Editing a nanobody against a DUF6922 domain-containing protein

How can a binder cover oily side chains when charged ones sit right beside them? Burying hydrocarbon is favorable, but taking water away from a charge is costly unless a partner replaces it. That was the problem at this site on a DUF6922 domain-containing protein from unclassified Spirochaetota.

The target sequence was: MLYNFSMDSWINNLSPELFWDVLQSEINPEKHERWLVERVLQRGRWEDWLLVRANYGKNRLRNLSPQLKLDPKAENFLKIYCGT

The starting nanobody, 124 residues long, was: QVQLVESGGGLVQAGGSLRLSCAASERTYSYADMGWFRQAPGKEREFVAAIDRSGGTTDYADSVKGRFTISRDNNKNTISLQMNSLKPEDTAVYYCAAAVVDSDSRDEDGYDHWGQGTQVTVSS

Folding the sequences together gives this model.
């Protein structure tokens, strides 16, 4: 039996407004992590960030940070969070 | 489950033309960036063309620019690849692919769904 992690995923608890141009049900937090973190940091609410923080964790977000294409506000926020 | 179905492949003489089509569900067609890749025997799969979900942005590999045209058909929920001035080096299995999120259209790792492919053979 193939189990699709996105069916039980925390992705479903994110603000639906974040997914105006994509199918939320198709988002895979492992494959689309860069896109998802960028979207939440730039367009998300505080509650969306809390979900990203809880599910990825500081270490993973710090390692991901150099690969992200963020506006200056989001970039600075993430640098402060990651201690860089 | 998302399914992409390619059609239109076949045998054609050099200098000829073929039109490939890729059928997708309405949801995939509406919310995915689409691309064409090809793989010749013994070679790695390579990028051919891409079109974004709005239809406003296209990209082409240098080897096919000016000869191939990617387009969307909103009535049929298909994308097409018009291939003109075909050369023997265009011989390959052509794959349609769909990307759920914005990514580098040339990077096959950014595509989430793939068709089974259609054979194009260009005889000299």
């Amino acid at each position: 039996m193939l189990y699709n992690f996105s069916m039980d995923s925390w992705i479903n608890n994110l603000s639906p407004e974040l997914f105006w141009d994509v199918l939320q049900s198709e988002i895979n937090p492992e494959k689309h992590e860069r896109w998802l973190v960028e979207r939440v940091l730039q367009r998300g609410r505080w509650e969306d960030w809390l979900l990203v923080r809880a599910n990825y964790g500081k270490n993973r977000l710090r390692n991901l940070s150099p690969q992200l294409k963020l506006d200056p506000k989001a970039e600075n926020f993430l640098k402060i969070y990651c201690g860089t | 489950q998302v399914q992409l179905v390619e059609s239109g492949g076949g045998l054609v003489q050099a200098g000829g033309s073929l039109r490939l089509s890729c059928a997708a569900s309405e949801r995939t067609y509406s919310y995915a960036d689409m691309g064409w890749f090809r793989q010749a025997p013994g070679k790695e799969r390579e990028f051919v063309a891409a079109i974004d979900r709005s239809g406003g942005t296209t990209d082409y590999a240098d080897s096919v620019k000016g000869r191939f045209t990617i387009s969307r058909d909103n009535n049929k929920n298909t994308i097409s690849l018009q291939m003109n001035s075909l050369k023997p080096e265009d011989t390959a299995v052509y794959y349609c692919a769909a990307a759920v999120v914005d990514s580098d259209s040339r990077d096959e790792d950014g595509y989430d769904h793939w068709g089974q492919g259609t054979q194009v053979t260009v005889s000299s």

Numbering is sequential along each chain and follows no antibody scheme. All structures and outcomes here were computed, and none was measured.

In the starting model, the binder's Arg27 and Tyr31, in CDR1, and Arg53, in CDR2, met a target loop carrying Asp21, Val22 and Leu23. CDR3 faced the target's helical residues Glu26, Lys31, His32 and Trp35. In each round, a script edited the best design so far, which we will call the parent.

1. R27N with V101N made predicted binding far weaker. In the parent, Arg27 rested on target Leu23, and Val101 in CDR3 lay against target His32 and Trp35. The variant could not be placed reliably. A polar amide may have suited those rings less well than valine did, although either edit could have been responsible. Neither was kept.

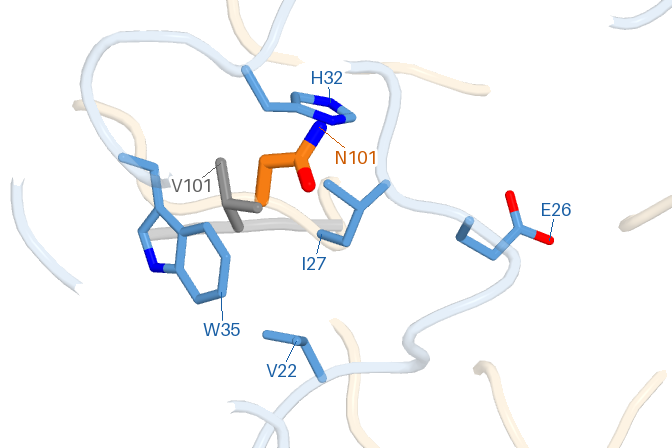
V101N, with the variant overlaid on the parent's pose, showing the old side chain in gray, the new in orange, and target Val22, Glu26, Ile27, His32 and Trp35 in blue. Only one of the repeated predictions is pictured each time, with dashes for its possible hydrogen bonds; some don't hold up in repeat predictions, and the text doesn't count them.

2. The short version for Y29D with G110A: likely better binding. Neither position, in CDR1 and CDR3 respectively, held a steady target contact before or after. Nearby, binder Tyr31 left target Asp21 and Val22 to pack against and hydrogen-bond with target Glu26, while binder Ser30 replaced Arg27 on target Leu23. This suggested an indirect effect through loop shape. The variant became the parent.

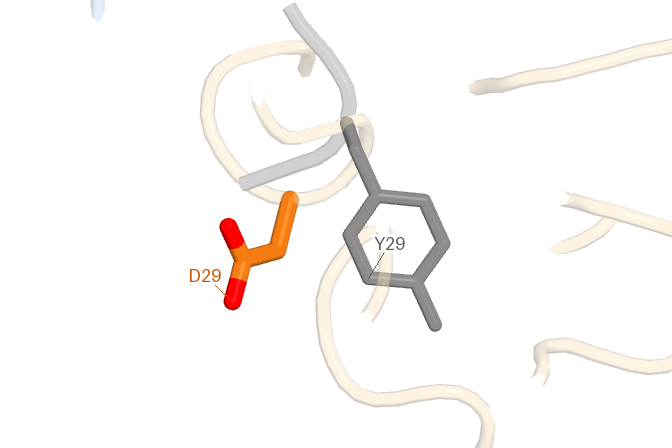
Y29D, with the old binder overlaid on the new pose and no target residue close enough to draw.

3. Predicted affinity after Y31F and Y111F was greatly reduced. Each edit removed a hydroxyl. Binder Phe31 still touched target Leu23 but lost both the hydrogen bond and the packing with target Glu26, whereas Phe111 in CDR3 kept the backbone hydrogen bond to target Lys31. The contacts pointed toward position 31 without clearing position 111, and both tyrosines stayed.

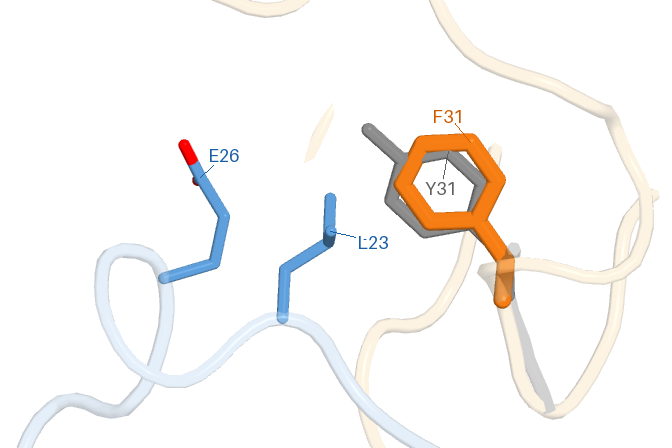
Y31F beside target Leu23 and Glu26.

4. Incorporating S30K and A32P was predicted to boost affinity. Where Ser30 had touched only target Leu23, the longer Lys30 also reached target Val22 and hydrogen-bonded to the backbone of target Trp20. Pro32 met Val22 too, where alanine had made no steady contact, and may have stiffened CDR1. Binder Arg53 gained a salt bridge with target Asp21, and binder Asp102 a hydrogen bond to target Trp35. Both edits were carried forward.

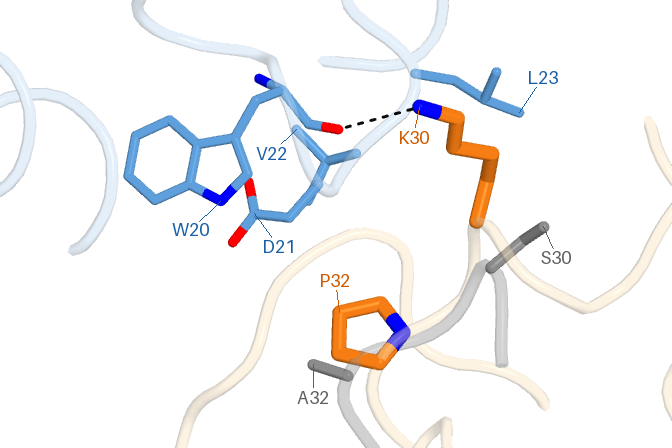
S30K and A32P with target Trp20, Asp21, Val22 and Leu23.

5. K30R with D102T made essentially no difference to modelled binding. Arg30 retained only the contact with target Leu23, the binder's Arg53 salt bridge disappeared, and Thr102 in CDR3 merely grazed target Trp35 where aspartate had hydrogen-bonded. Removing a negative charge near target Asp21 may have offset these losses, or the lost contacts may have been worth little. The parent stayed.

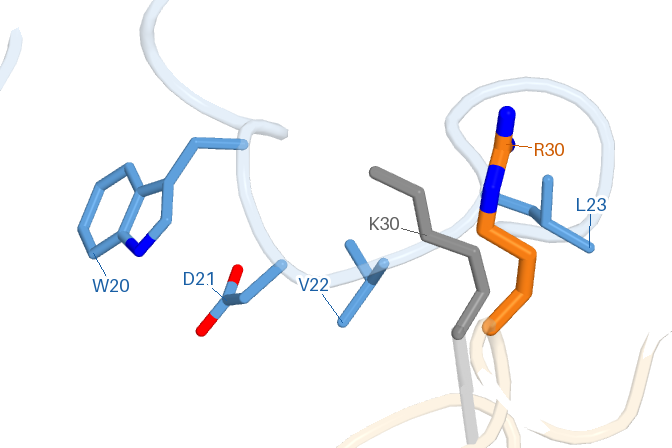
K30R with target Trp20, Asp21, Val22 and Leu23.

6. The short version for K30S with D33P: likely worse binding. Back at serine, binder position 30 touched only target Leu23, and the other contacts gained in round 4 vanished too. Position 33 in CDR1 had no steady target contact as either residue, but a second consecutive proline could have distorted the loop. The pair was dropped.

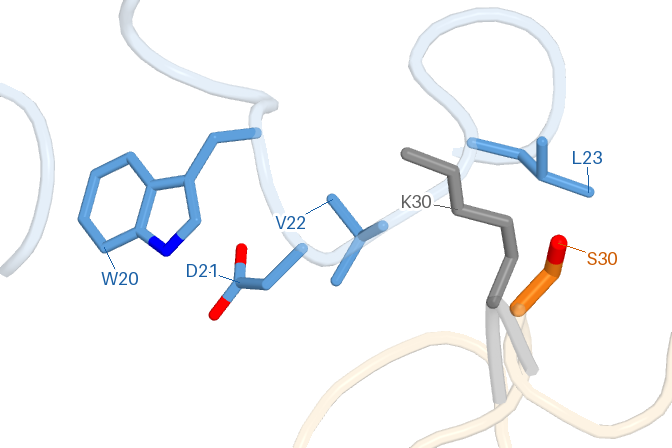
K30S with target Trp20, Asp21, Val22 and Leu23.

7. Computed affinity after K30E and D112S fell sharply. Asp112 in CDR3 had formed a salt bridge with target Lys31 and a hydrogen bond to target His32, and serine scarcely reached either. Glu30 only brushed the target loop, bringing negative charge toward its Asp21, which lost the salt bridge from binder Arg53. New contacts, including a salt bridge from binder Asp107 to target Arg34, apparently could not compensate, and the parent stood.

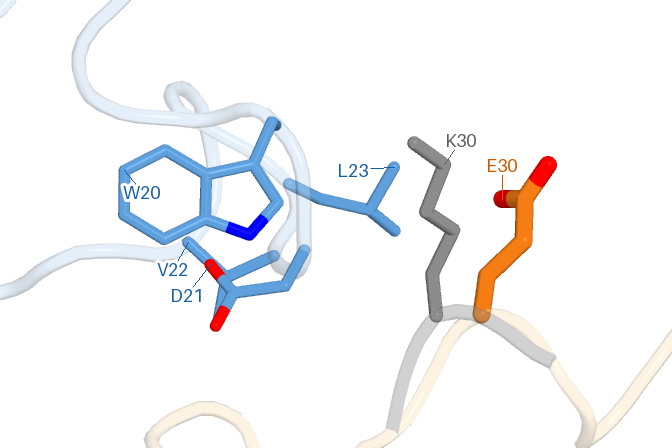
K30E with target Trp20, Asp21, Val22 and Leu23.

8. Incorporating D102E and D109E raised the expected affinity. Each edit lengthened a CDR3 acid by one carbon. Glu102 gave up the hydrogen bond to target Trp35 but no longer sat close to the like charge of target Asp21. Glu109, like the aspartate before it, only skimmed target Lys31. Relief of repulsion was a plausible explanation, though neither edit was tested alone. This became the parent.

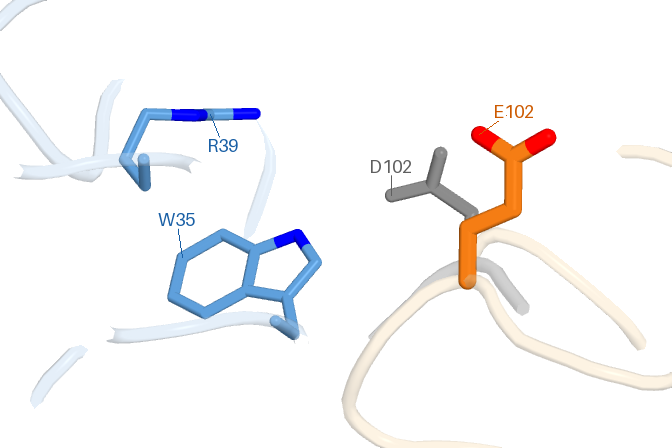
D102E with target Trp35 and Arg39.

9. K30G with E102Y made predicted binding weaker. Without a side chain, Gly30 lost the hydrogen bond to target Trp20 and most of the packing on target Val22 and Leu23, and binder Arg53 lost its salt bridge. Glycine may also have loosened CDR1. Tyr102, despite its ring, engaged target Trp35 no more than glutamate had. Both edits were discarded.

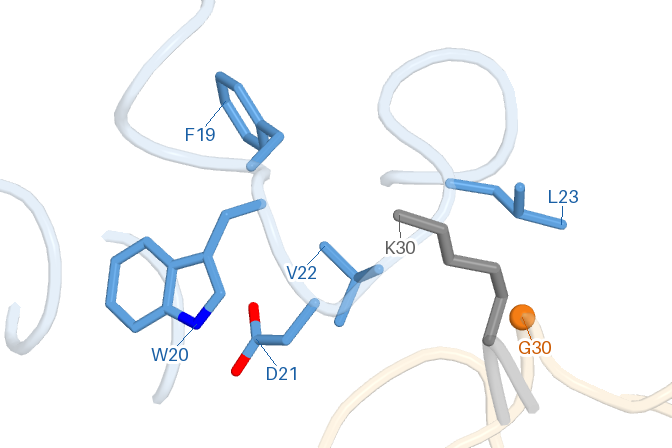
K30G with target Phe19, Trp20, Asp21, Val22 and Leu23.

10. In short, Y111H with H113Y likely worsened binding. In CDR3, His111 preserved the backbone hydrogen bond to target Lys31. Tyr113 hydrogen-bonded to target Glu26, as histidine had, and added packing there, while binder Gln1 gained a backbone hydrogen bond to the same residue. The contacts did not explain the decline, and the parent was retained.

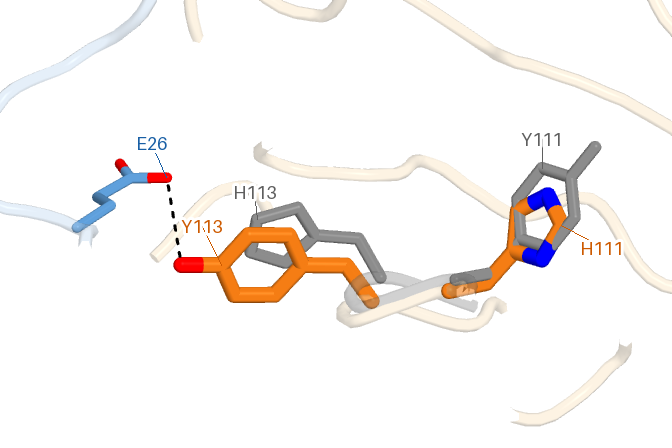
H113Y and Y111H with target Glu26.

11. Modelled affinity after K30E and Y31K was much lower. Glu30 still lay against target Val22 and Leu23 but lost the bond to the target's Trp20 backbone, and binder Arg53 lost its packing and salt bridge with target Asp21. Binder Lys31 kept none of tyrosine's contacts with target Leu23 and Glu26, suggesting that a complementary charge was no substitute for the ring and hydroxyl. Neither edit survived.

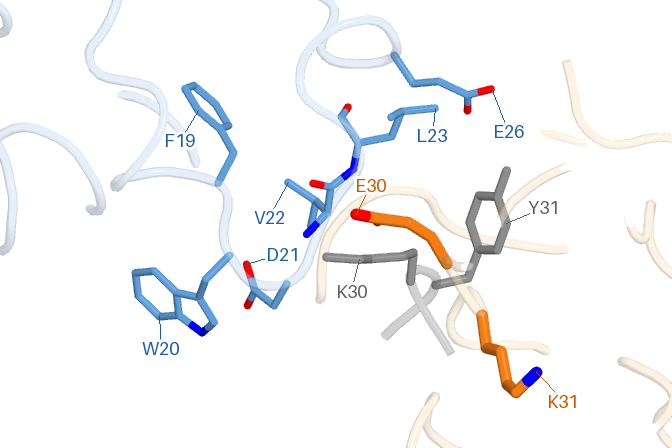
K30E and Y31K with target Phe19, Trp20, Asp21, Val22, Leu23 and Glu26.

12. Incorporating V101R and D112F was predicted to reduce affinity severely. No dependable pose emerged, so only the parent's contacts offered clues. A long cation replaced the compact valine against target His32 and Trp35, and an oily ring replaced the acid paired with target Lys31. Either mismatch might have been enough, and the parent stayed.

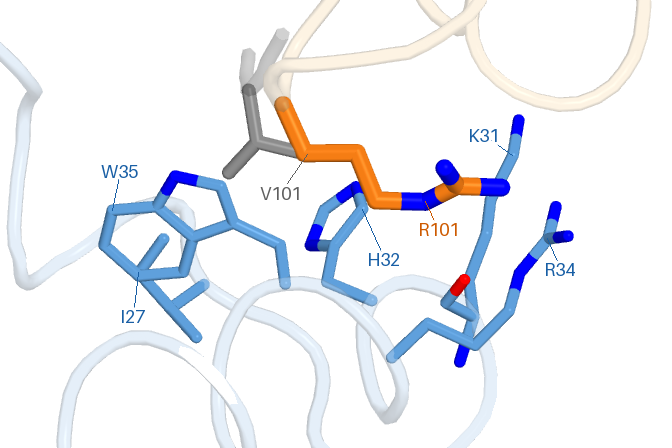
V101R, with the variant overlaid on the parent's pose, beside target Ile27, Lys31, His32, Arg34 and Trp35.

13. V100Q with E109Y made computed binding far weaker. In CDR3, Gln100 still packed against target Glu26 and His32, and position 109 still made only glancing contact with target Lys31. However, binder Tyr31 lost its whole hold on target Leu23 and Glu26. The longer, polar glutamine may have displaced it, since both positions contacted that glutamate. The pair was set aside.

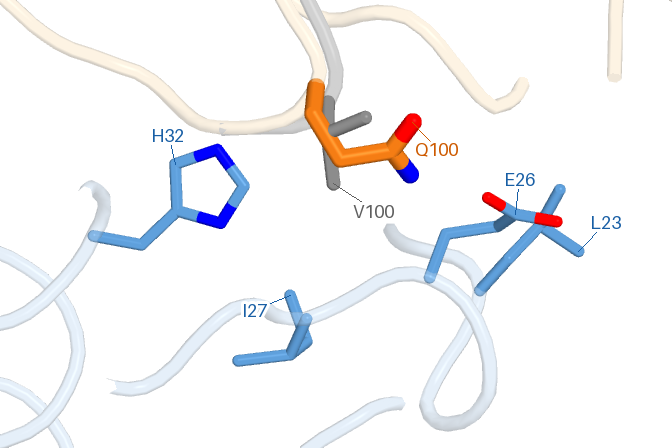
V100Q with target Leu23, Glu26, Ile27 and His32.

14. The short version for K30N with E102S: likely no change. Asn30 kept only the contact with target Leu23, binder Arg53 lost its salt bridge, and Ser102 remained at the fringe of target Trp35. Together with round 5, this suggested that lysine's extra contacts and that salt bridge were dispensable in some combinations. The parent was kept.

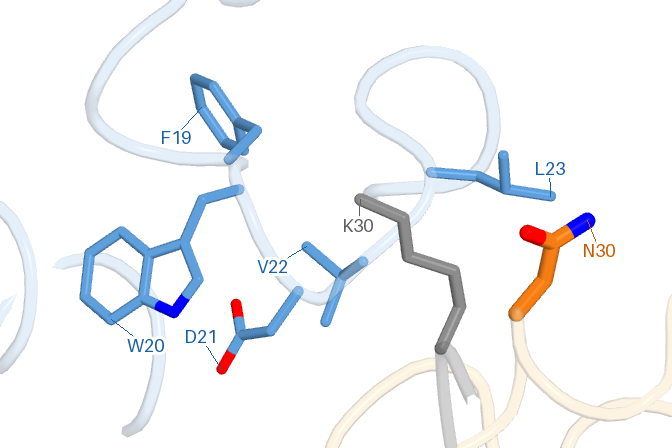
K30N with target Phe19, Trp20, Asp21, Val22 and Leu23.

15. Expected affinity after P32I and D112S dropped steeply. The parent had used Pro32 against target Val22, and Asp112 against target Lys31 and His32, but the variant had no trustworthy placement. D112S had also accompanied a large loss in round 7, which implicated the missing carboxylate, although a second edit was present both times. Neither edit was adopted.

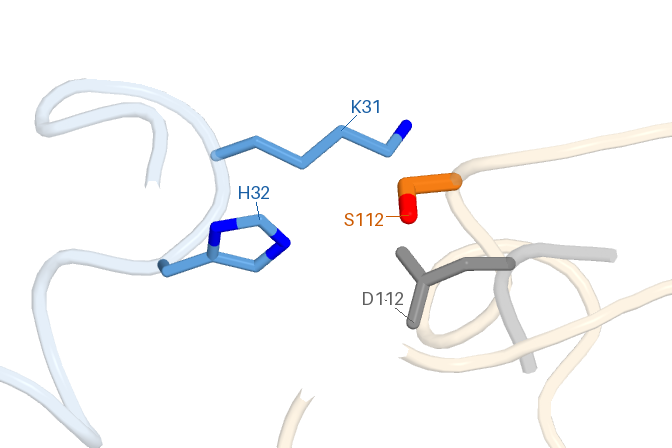
D112S with target Lys31 and His32.

16. Incorporating P32K and Y111F greatly reduced predicted affinity. Lys32 stayed against target Val22 and formed a salt bridge with target Asp21, but binder Arg53 lost its own bridge to that acid, and binder Lys30 slipped off Val22. Phe111 kept the backbone bond to target Lys31. Losing proline's rigidity may have mattered, yet Y111F had also featured in round 3 and remained a suspect. The parent stood.

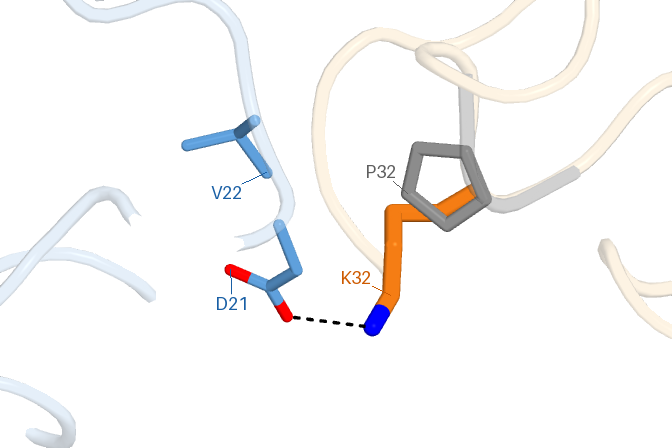
P32K with target Asp21 and Val22.

17. P32Y with V100I made modelled binding weaker. Tyr32 traded proline's contact with target Val22 for packing and a hydrogen bond at target Glu26. Binder Tyr31 picked up Val22, but binder Lys30 lost its contacts with target Trp20, Val22 and Leu23. Ile100 preserved valine's contacts, so a rearranged CDR1 seemed the likelier cause. Both edits were dropped.

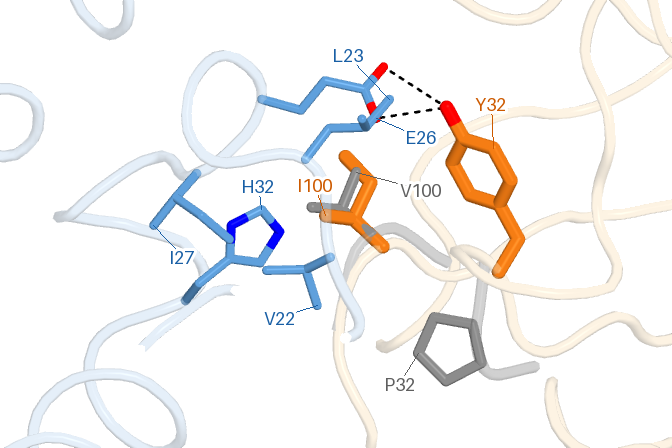
V100I and P32Y with target Val22, Leu23, Glu26, Ile27 and His32.

18. In short, Y31K with E102T likely made binding far worse. As in round 11, binder Lys31 abandoned tyrosine's contacts with target Leu23 and Glu26, while Thr102 lost even the faint touch on target Trp35. Binder Arg53 and Tyr111 lost their backbone-mediated hydrogen bonds, and Arg53 came near the like charge of target Arg39. The missing tyrosine was the likeliest explanation, and the parent remained.

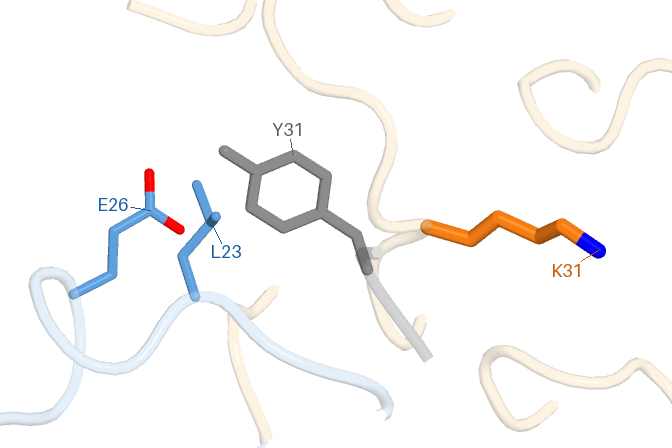
Y31K with target Leu23 and Glu26.

The best design overall came from round 8 and carried Y29D, S30K, A32P, D102E, D109E and G110A. It was predicted to bind far better than the starting nanobody, with a confidently modelled interface.

Its sequence was: QVQLVESGGGLVQAGGSLRLSCAASERTDKYPDMGWFRQAPGKEREFVAAIDRSGGTTDYADSVKGRFTISRDNNKNTISLQMNSLKPEDTAVYYCAAAVVESDSRDEEAYDHWGQGTQVTVSS

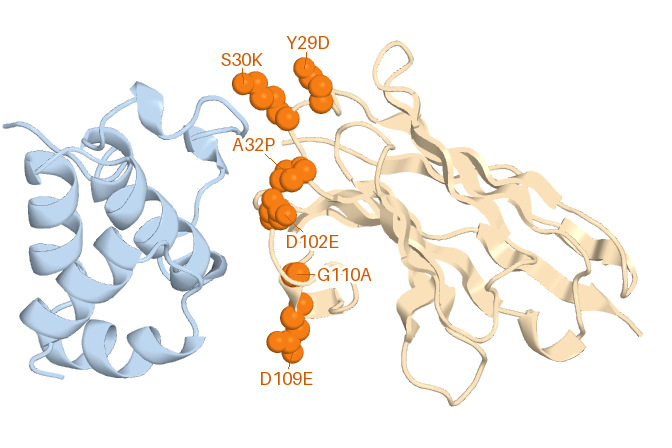
The whole final complex, with the target in pale blue, the binder in pale orange and the side chains that differ from the start as orange spheres.

So what did this target want from a binder? Because edits came in pairs, each preference is an inference. In CDR1, the predictions favored Tyr31, whose ring and hydroxyl linked target Leu23 and Glu26, and a compact Pro32 against target Val22. Lys30 made the fullest contact of the residues tried at its position, though arginine and asparagine were tolerated in their pairings. Binder Arg53, never edited, held target Asp21.

In CDR3, the predictions favored small hydrophobic side chains, with Val100 against target Glu26 and His32 and Val101 against target His32 and Trp35. They also favored an acid at binder position 112 to pair with target Lys31 and His32, along with the original Tyr111 and His113. Glutamates did well at the peripheral positions 102 and 109, as did Asp29 with Ala110, which made no steady target contact.

The predictions went against designs with polar or charged replacements for those valines, glutamate or glycine at binder position 30, bulkier residues at 32, or the loss of Tyr31 or Asp112. An extra hydrogen bond or salt bridge did not by itself mean better predicted binding, particularly when neighboring residues lost their hold.